# Mutations at the interface of a nanobody and a PIN domain-containing protein

## The starting design

The starting design is a 116-residue nanobody (VHH) modelled against a largely helical, acidic surface of a PIN domain-containing protein from Natrialbaceae.

Target sequence: MVLLDSTFLIDLFDEDDDAIAALETFDWRDASVSLITVTEVRRGLPEEKIEEFDSILREVGVVQYTIDEGHCALQEHKRLTEDKKSVDNLDLMVAATAIVADEPILTREPETYEPTQAQTQSY

Starting nanobody: EVQLVESGGGLVQAGGSLGLSCSASGLSVSDDIMGWYRQAPGKQREFVARIKRSGTLKYADTVKGRFTISRDNAKNTVYLQMNSLKPEDTAVYYCSSLDEYYRRYWGQGTLVTVSS

A model of the two together, with the target as the first chain:
């Protein structure tokens, strides 16, 4: 029911108490993660943690970035530009993934997605 | 099959002490994040104490300085020592584990009643 972003995954991987507590509200196996987020997190991990991260992902749904997400991101970009707002490109792509999936983003930084139509939950 | 079995609950006077045990099978307490939670009548379950794989501990503010979580890996058991008990500590206490794939398991609970 939720799309996990990089902030949540990094916090959970570091055994942050707020991230651990958030797992009281949903089953890990029912969560999803954007392929954009998977790439971002792996790029930032120390070598010794990559295998652990990959094993954890086998239980969660990895959401692909398809033409549907691309169309959504384009429409969001146009809307934001009309409103004279901006969101970093990767964050916009994650937001588009959440909008298409109709799932809130679980994040430490809900302000990152605030200009978009994506829904967020903090922890 | 994973089983967590709590024991040691009972009736105790305010200011007293009580030790809880959680015997685990189907998992290793050293490999999981282990914790204690409690639920008072009519309230939601709340966090009490956690011991992480590294041995790092976390306590709820309401129990800091009074409760101690520990584990004995050889006995595959987690403990909660509760000192300076108050009537507001009255609850069903649950043992919980969070495994390496972030699957959560619960025990059936043990009742602690603190009388004034």
């Amino acid at each position: 029911m939720v799309l996990l972003d990089s902030t949540f995954l990094i916090d959970l991987f570091d055994e942050d108490d707020d991230a651990i507590a958030a797992l009281e509200t949903f089953d890990w196996r029912d969560a999803s993660v954007s392929l954009i987020t998977v790439t971002e997190v792996r790029r930032g991990l120390p070598e010794e943690k990559i295998e652990e991260f990959d094993s954890i992902l086998r239980e969660v749904g990895v959401v692909q970035y398809t033409i549907d997400e691309g169309h959504c991101a384009l429409q969001e970009h146009k809307r934001l530009t009309e409103d004279k707002k901006s969101v970093d490109n990767l964050d916009l792509m994650v937001a588009a993934t959440a909008i298409v999936a109709d799932e809130p983003i679980l994040t430490r930084e809900p302000e990152t997605y605030e200009p978009t139509q994506a829904q967020t939950q903090s922890y | 099959e994973v089983q967590l079995v709590e024991s040691g609950g009972g009736l105790v006077q305010a200011g007293g002490s009580l030790g809880l045990s959680c015997s685990a099978s189907g998992l290793s307490v050293s490999d999981d994040i282990m914790g204690w939670y409690r639920q008072a009548p009519g309230k939601q379950r709340e966090f009490v104490a956690r011991i992480k794989r590294s041995g790092t501990l976390k306590y709820a503010d309401t129990v800091k300085g009074r409760f101690t979580i520990s584990r004995d890996n050889a006995k595959n058991t987690v403990y909660l020592q509760m000192n300076s008990l108050k009537p507001e500590d009255t609850a069903v206490y649950y043992c919980s584990s969070l495994d390496e794939y972030y699957r959560r398991y619960w025990g059936q609970g043990t009742l602690v009643t603190v009388s004034s």

Numbering is sequential along each chain, and residues belong to the nanobody unless marked as the target's. All structures and outcomes come from computational prediction, with nothing measured in a laboratory.

In CDR2, Arg50 and Lys52 form salt bridges with target Asp17, Lys58 rests against that aspartate, and Arg53 pairs with target Glu15. Ile33 of CDR1 lies against target Glu15 and Ile20, while framework Tyr37 hydrogen-bonds to target Glu24. In CDR3, Leu98 meets target Leu23, and Tyr102 sits on a hydrophobic patch. Each trial is made from and compared with the baseline, the best design so far.

## The surface around target Ile20

Trial 1 changes Ile33, which contacts target Glu15 and Ile20, to Asn. Predicted binding drops, and the mutation is discarded. Asn33 only grazes those residues, which suggests that a polar amide covers this spot less well than a branched hydrocarbon.

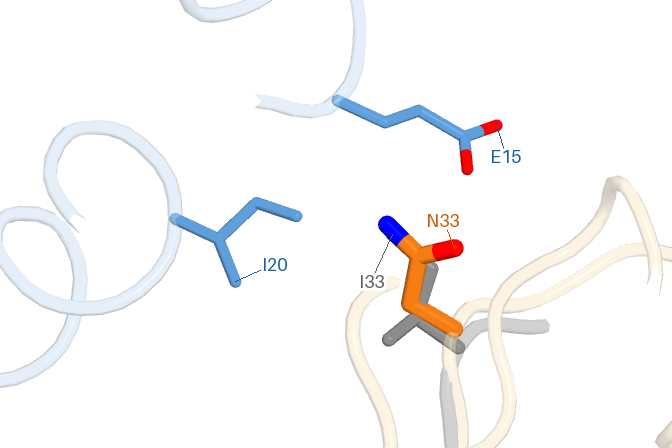
Ile33 to Asn beside target Glu15 and Ile20, with the old side chain gray, the new one orange and target residues blue. Each close-up shows one of several predicted models, with close polar atoms joined by dashes; the text counts only contacts that most of the models share.

Trial 2 changes Arg104, in faint contact with target Ile20, Leu23 and Glu24, to Leu. The swap is expected to leave an equally good binder and is not kept. Leu104 settles against target Glu24, and Tyr102 reaches target Phe13, without evident benefit.

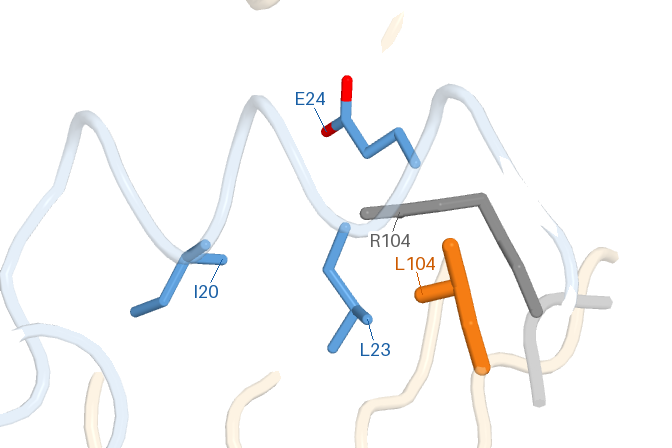
Arg104 to Leu, with target Ile20, Leu23 and Glu24.

Trial 3 combines Arg50 to Tyr with Tyr102 to Phe. Arg50 pairs with target Asp17 and touches target Ile20, while Tyr102 contacts target Leu12, Leu23, Trp28 and Ile56. Modelled binding is about unchanged, and the baseline stands. Phe102 holds the same patch, and Tyr50 hydrogen-bonds to target Asp17, perhaps standing in for the salt bridge.

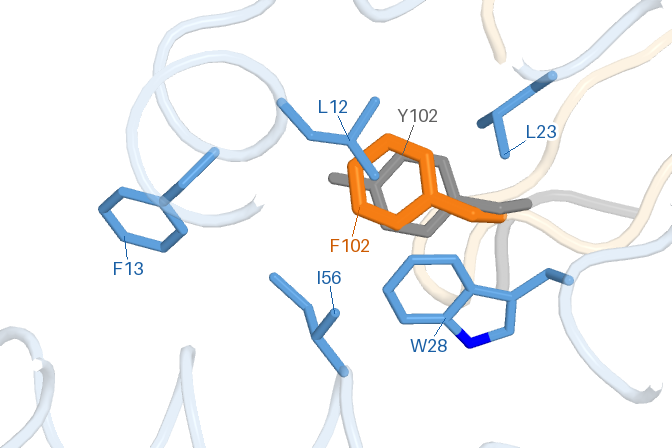
Tyr102 to Phe among target Leu12, Phe13, Leu23, Trp28 and Ile56.

Trial 4 changes Arg50, the partner of target Asp17, to Trp, and Arg103, which has no lasting contact, to Trp. Predicted binding drops sharply, and both are discarded. The variant cannot be placed reliably on the target, so contacts cannot explain the loss or assign it to either mutation.

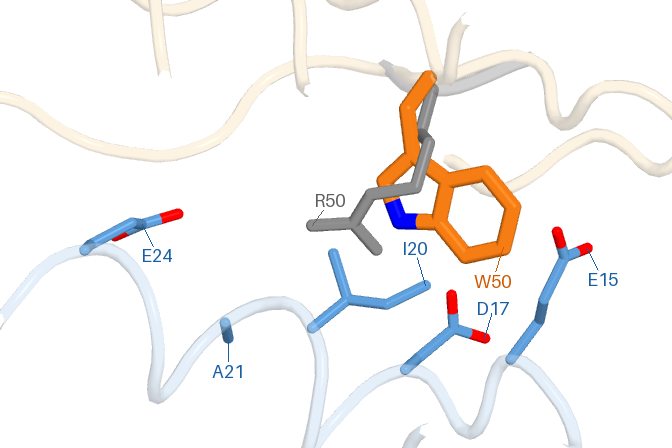
Arg50 to Trp, overlaid on the earlier pose, near target Asp17, Ile20 and Glu24.

## CDR3 and the target helices

Trial 5 changes Tyr102, on the hydrophobic patch, to Trp, and the loosely engaged Arg104 to Leu. The pair is expected to make a stronger binder and enters the baseline. Trp102 keeps the patch, adds target Phe13 and Glu52, hydrogen-bonds to that glutamate and makes a backbone hydrogen bond with target Trp28. Leu104 touches target Glu24. Since Leu104 alone is neutral in trial 2, the larger indole probably supplies the gain.

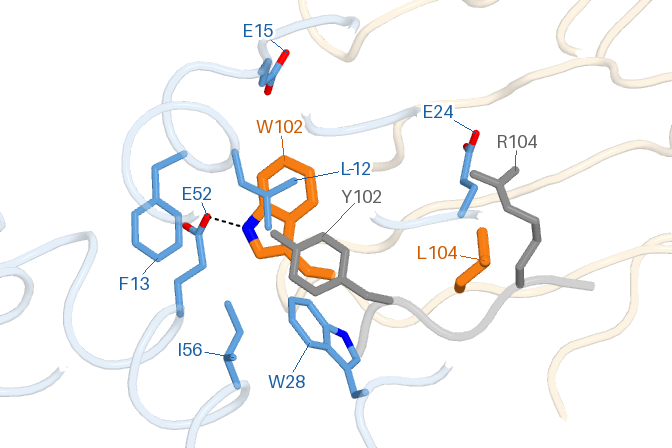
Tyr102 to Trp and Arg104 to Leu, with target Leu12, Phe13, Glu24, Trp28, Glu52 and Ile56.

Trial 6 changes Glu100, which brushes target Glu52, to Arg. Modelled binding improves, and Arg100 is carried forward. It forms a salt bridge with target Glu51, to which Tyr101 now hydrogen-bonds. Reversing the charge plausibly turns repulsion into attraction along this acidic stretch.

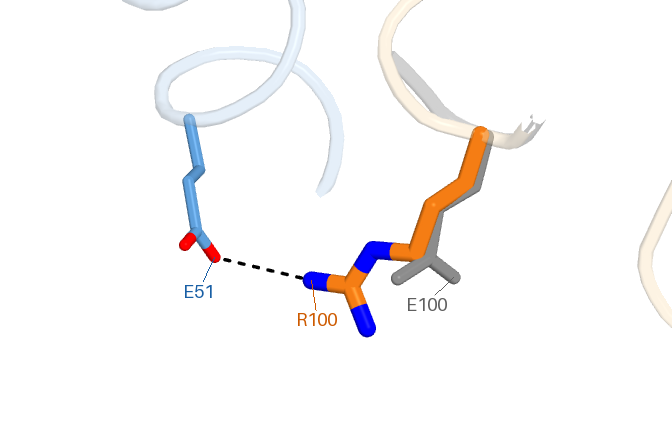
Glu100 to Arg beside target Glu51.

## CDR2 and CDR3 around target Asp17 and Glu24

Trial 7 changes Arg50, now paired with target Glu24 as well as Asp17, to Met. Predicted binding falls steeply, and Arg50 stays. Met50 still touches target Ile20 but forms no salt bridge, implying that nonpolar contact alone is insufficient here.

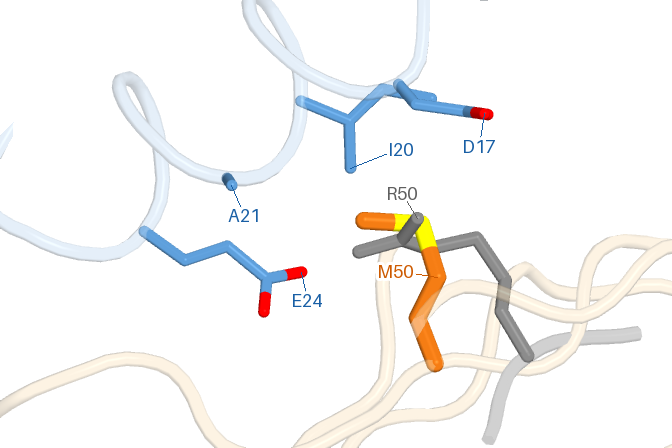
Arg50 to Met, with target Asp17, Ile20 and Glu24.

Trial 8 pairs Arg50 to Tyr with Lys52 to His. Both original residues bridge to target Asp17, and Lys52 also hydrogen-bonds to the backbone of target Glu15. The swap is expected to give a much weaker binder and is dropped. No dependable binding geometry emerges. Tyr50 is tolerated on the earlier baseline in trial 3, so losing both positive charges together may be the difficulty.

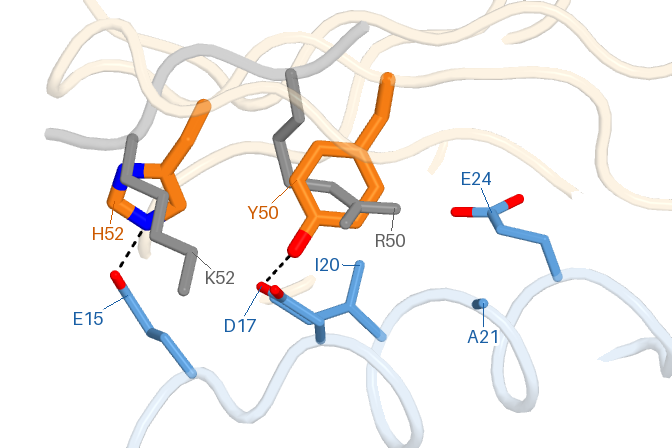
Arg50 to Tyr and Lys52 to His, with target Glu15, Asp17 and Glu24.

Trial 9 changes Leu98, which lies against target Ile20 and Leu23, to Tyr. Computed binding is essentially unchanged, so Leu98 remains. Tyr98 extends to target Glu24, but Trp102 trades target Phe13 and Ile56 for target Glu15 and Ile20, and these effects may cancel.

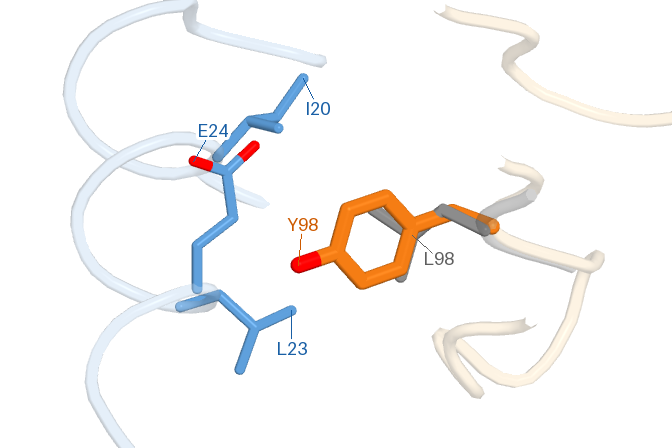
Leu98 to Tyr beside target Ile20, Leu23 and Glu24.

Trial 10 changes the salt-bridging Arg50 to Gly, and Tyr101, which contacts target Glu51 and Ser55, to Ile. Predicted binding drops heavily, and neither is kept. The nanobody shifts, with Gly50 disengaged and Ile101 only skimming target Ser55. Tyr37 and Arg100 also lose their polar bonds, and either mutation could contribute.

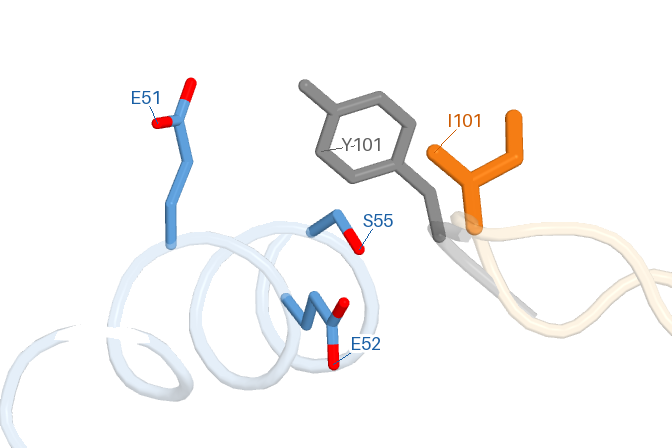
Tyr101 to Ile, with target Glu51, Glu52 and Ser55.

Trial 11 changes Ile33, now touching target Glu15, to Lys, and Arg50, paired with target Asp17 and Glu24, to Met. The result is predicted to be a far weaker binder and is discarded. Its placement is uncertain. Met50 alone causes a large loss in trial 7, so the effect of Lys33 is unknown.

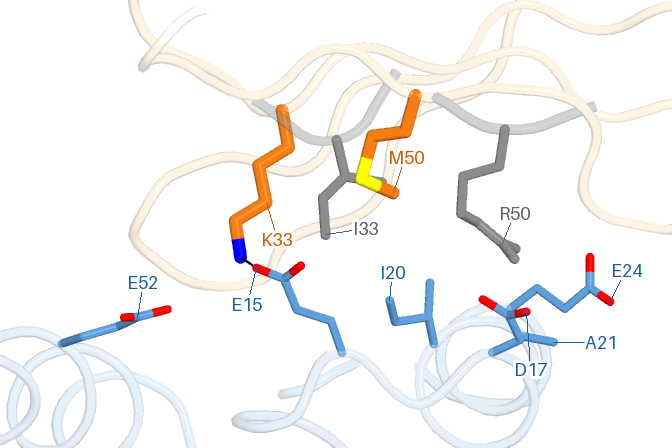
Arg50 to Met and Ile33 to Lys, with target Glu15, Asp17, Ile20 and Glu24.

Trial 12 changes Lys58, next to target Asp17, to Gly, and Leu104, next to target Glu24, to Ile. Modelled binding is reduced, and the baseline holds. Ile104 preserves its contact whereas Gly58 makes none, which points toward the lost lysine, although neither mutation is tested alone.

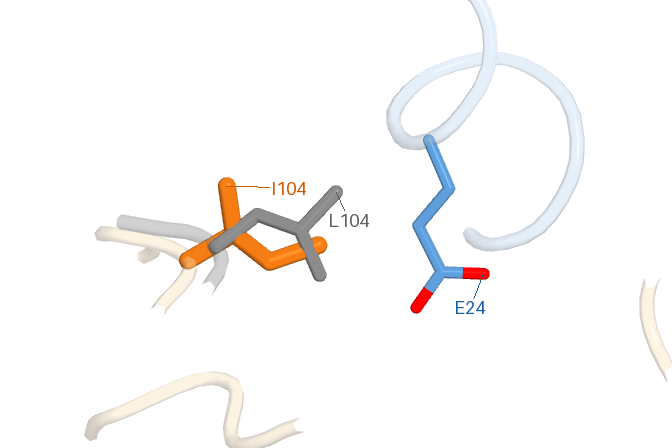
Leu104 to Ile beside target Glu24.

## The CDR3 flanks and CDR1

Trial 13 changes Arg103, still without a stable partner, to Phe, and Leu104, against target Glu24, to Tyr. Predicted binding stays level, and neither is adopted. Phe103 reaches target Trp28 and Glu59, while Tyr104 contacts target Leu23 and Glu24 and hydrogen-bonds to the backbone of target Ile20. The added contacts do not explain the flat result.

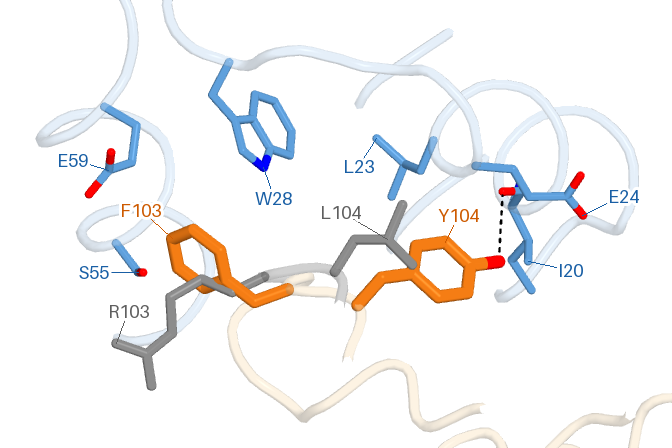
Leu104 to Tyr and Arg103 to Phe, with target Ile20, Leu23, Glu24, Trp28 and Glu59.

Trial 14 changes Asp32, which has no persistent contact, to Ser, and Leu98, on target Ile20 and Leu23, to Ile. The swap is expected to yield a stronger binder, and both join the baseline. Ser32 remains free, and Ile98 keeps target Leu23. Arg53 gains a salt bridge with target Glu52 and Ile33 regains target Ile20, though Arg100 loses its bridge. Removing a negative charge near an acidic target may help, as may altered packing, but the two are not separated.

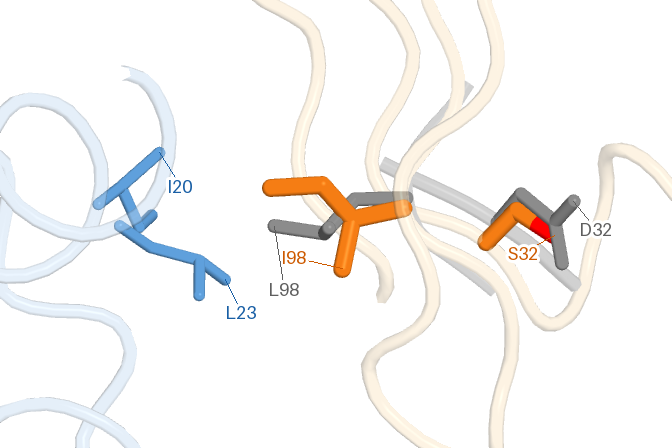
Leu98 to Ile and Asp32 to Ser, with target Ile20 and Leu23.

## The acidic residues and the hydrophobic patch

Trial 15 changes Lys58, which rests on target Asp17, to Thr. Computed binding is little changed, and Lys58 stays. Thr58 keeps the contact and hydrogen-bonds to the aspartate, suggesting that a neutral polar group can serve here.

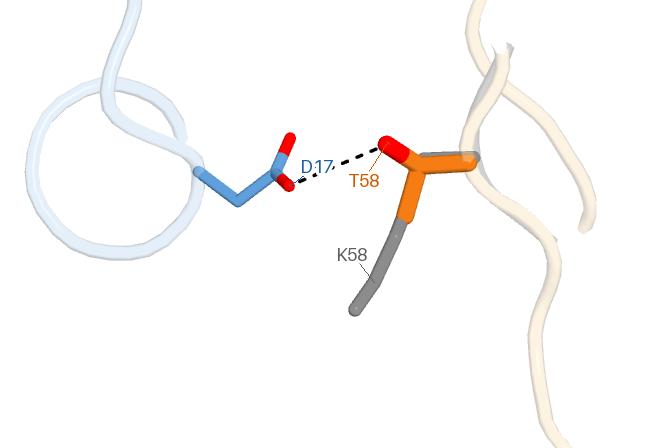
Lys58 to Thr beside target Asp17.

Trial 16 changes Trp102, which engages target Leu12, Phe13, Trp28, Glu52 and Ile56, to Ile. Predicted binding drops sharply, and Trp102 is retained. Ile102 touches target Leu12, Leu23 and Ile56 but loses the hydrogen bonds and the aromatic neighbours. The patch appears to prefer a broad ring to a small aliphatic group.

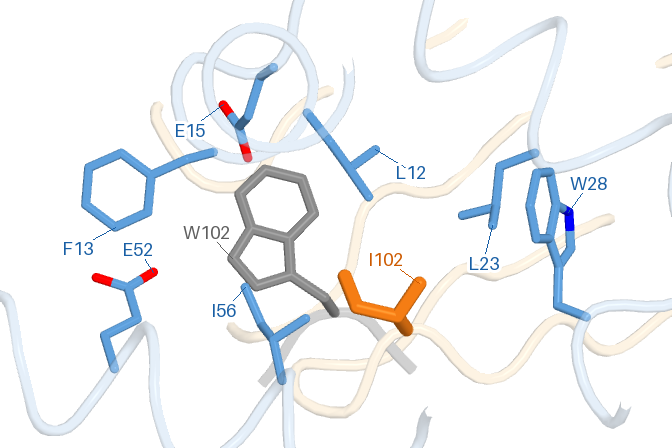
Trp102 to Ile among target Leu12, Phe13, Leu23, Trp28, Glu52 and Ile56.

Trial 17 combines Arg53 to Ser with Asp99 to Ser. Arg53 bridges target Glu15 and Glu52 but lies near the like-charged target Lys49, and Asp99 has no regular partner. The variant is expected to bind about equally well and is not kept. Ser53 hydrogen-bonds to target Glu15, while new salt bridges from Arg100 to target Glu52 and Arg103 to target Glu59 may compensate.

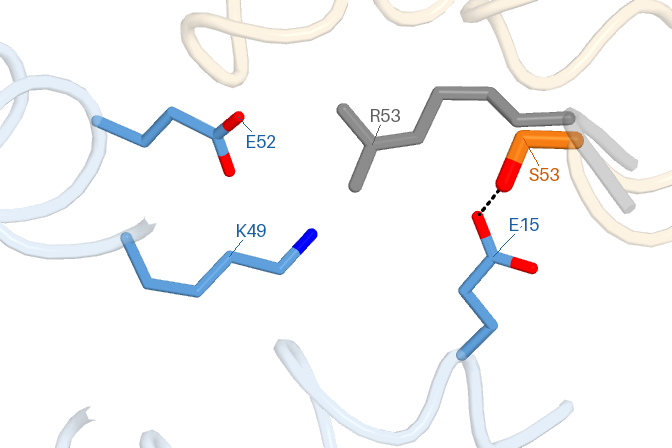
Arg53 to Ser, with target Glu15, Lys49 and Glu52.

Trial 18 changes Arg50, paired with target Asp17 and Glu24, to Phe, and Arg53, paired with target Glu15 and Glu52, to Lys. Modelled binding is reduced, and both arginines stay. The nanobody repositions, with Phe50 against target Asp17, Ile20 and Ala21 and Lys53 disengaged. The new packing probably fails to replace the lost salt bridges.

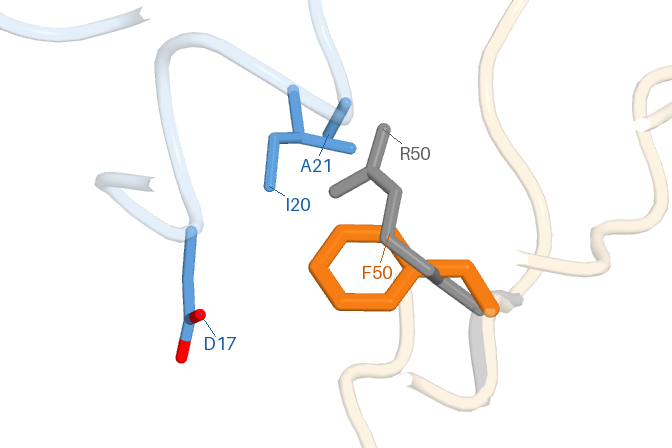
Arg50 to Phe, with the old binder overlaid on the new pose, near target Asp17, Ile20 and Ala21.

Trial 19 changes Ser28, which makes no stable contact, to Thr, and Lys58, against target Asp17, to Thr. Predicted binding stays level, and the baseline is retained. Thr28 stays unengaged and Thr58 again hydrogen-bonds to target Asp17, consistent with trial 15.

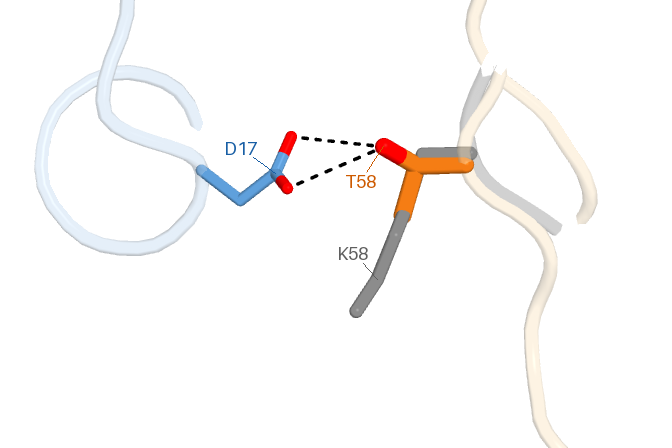
Lys58 to Thr, with target Asp17.

## The final interface

The best design is that of trial 14, carrying Asp32 to Ser, Leu98 to Ile, Glu100 to Arg, Tyr102 to Trp and Arg104 to Leu. It is predicted to bind far better than the starting design, with a confidently modelled interface.

Final nanobody: EVQLVESGGGLVQAGGSLGLSCSASGLSVSDSIMGWYRQAPGKQREFVARIKRSGTLKYADTVKGRFTISRDNAKNTVYLQMNSLKPEDTAVYYCSSIDRYWRLYWGQGTLVTVSS

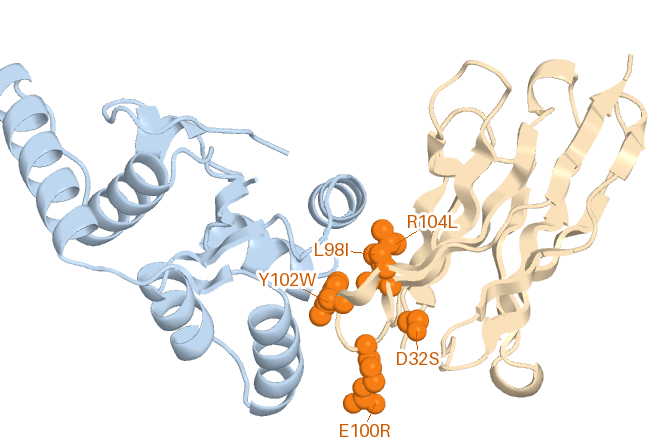
The whole final complex, with the target pale blue, the binder pale orange and side chains that differ from the start as orange spheres.

The predictions favor an aromatic anchor accompanied by positive charge. Position 102 does best with Trp, which covers target Leu12, Phe13, Trp28 and Ile56 and hydrogen-bonds to target Glu52. Position 50 favors Arg, pairing with target Asp17 and Glu24 alongside Lys52 and Tyr37. Tyr is its only tolerated replacement, and only in an early design that retains Lys52.

Around these anchors, the predictions favor Ile over Asn at 33, Arg over Glu at 100, Lys or Thr at 58, and Ser32 together with Ile98. Positions 53, 103 and 104 accept some variation, and extra contacts there need not improve predicted binding. The changes to avoid are a small aliphatic residue at 102, a nonpolar residue or Gly at 50, and stripping away the basic side chains that face target Asp17.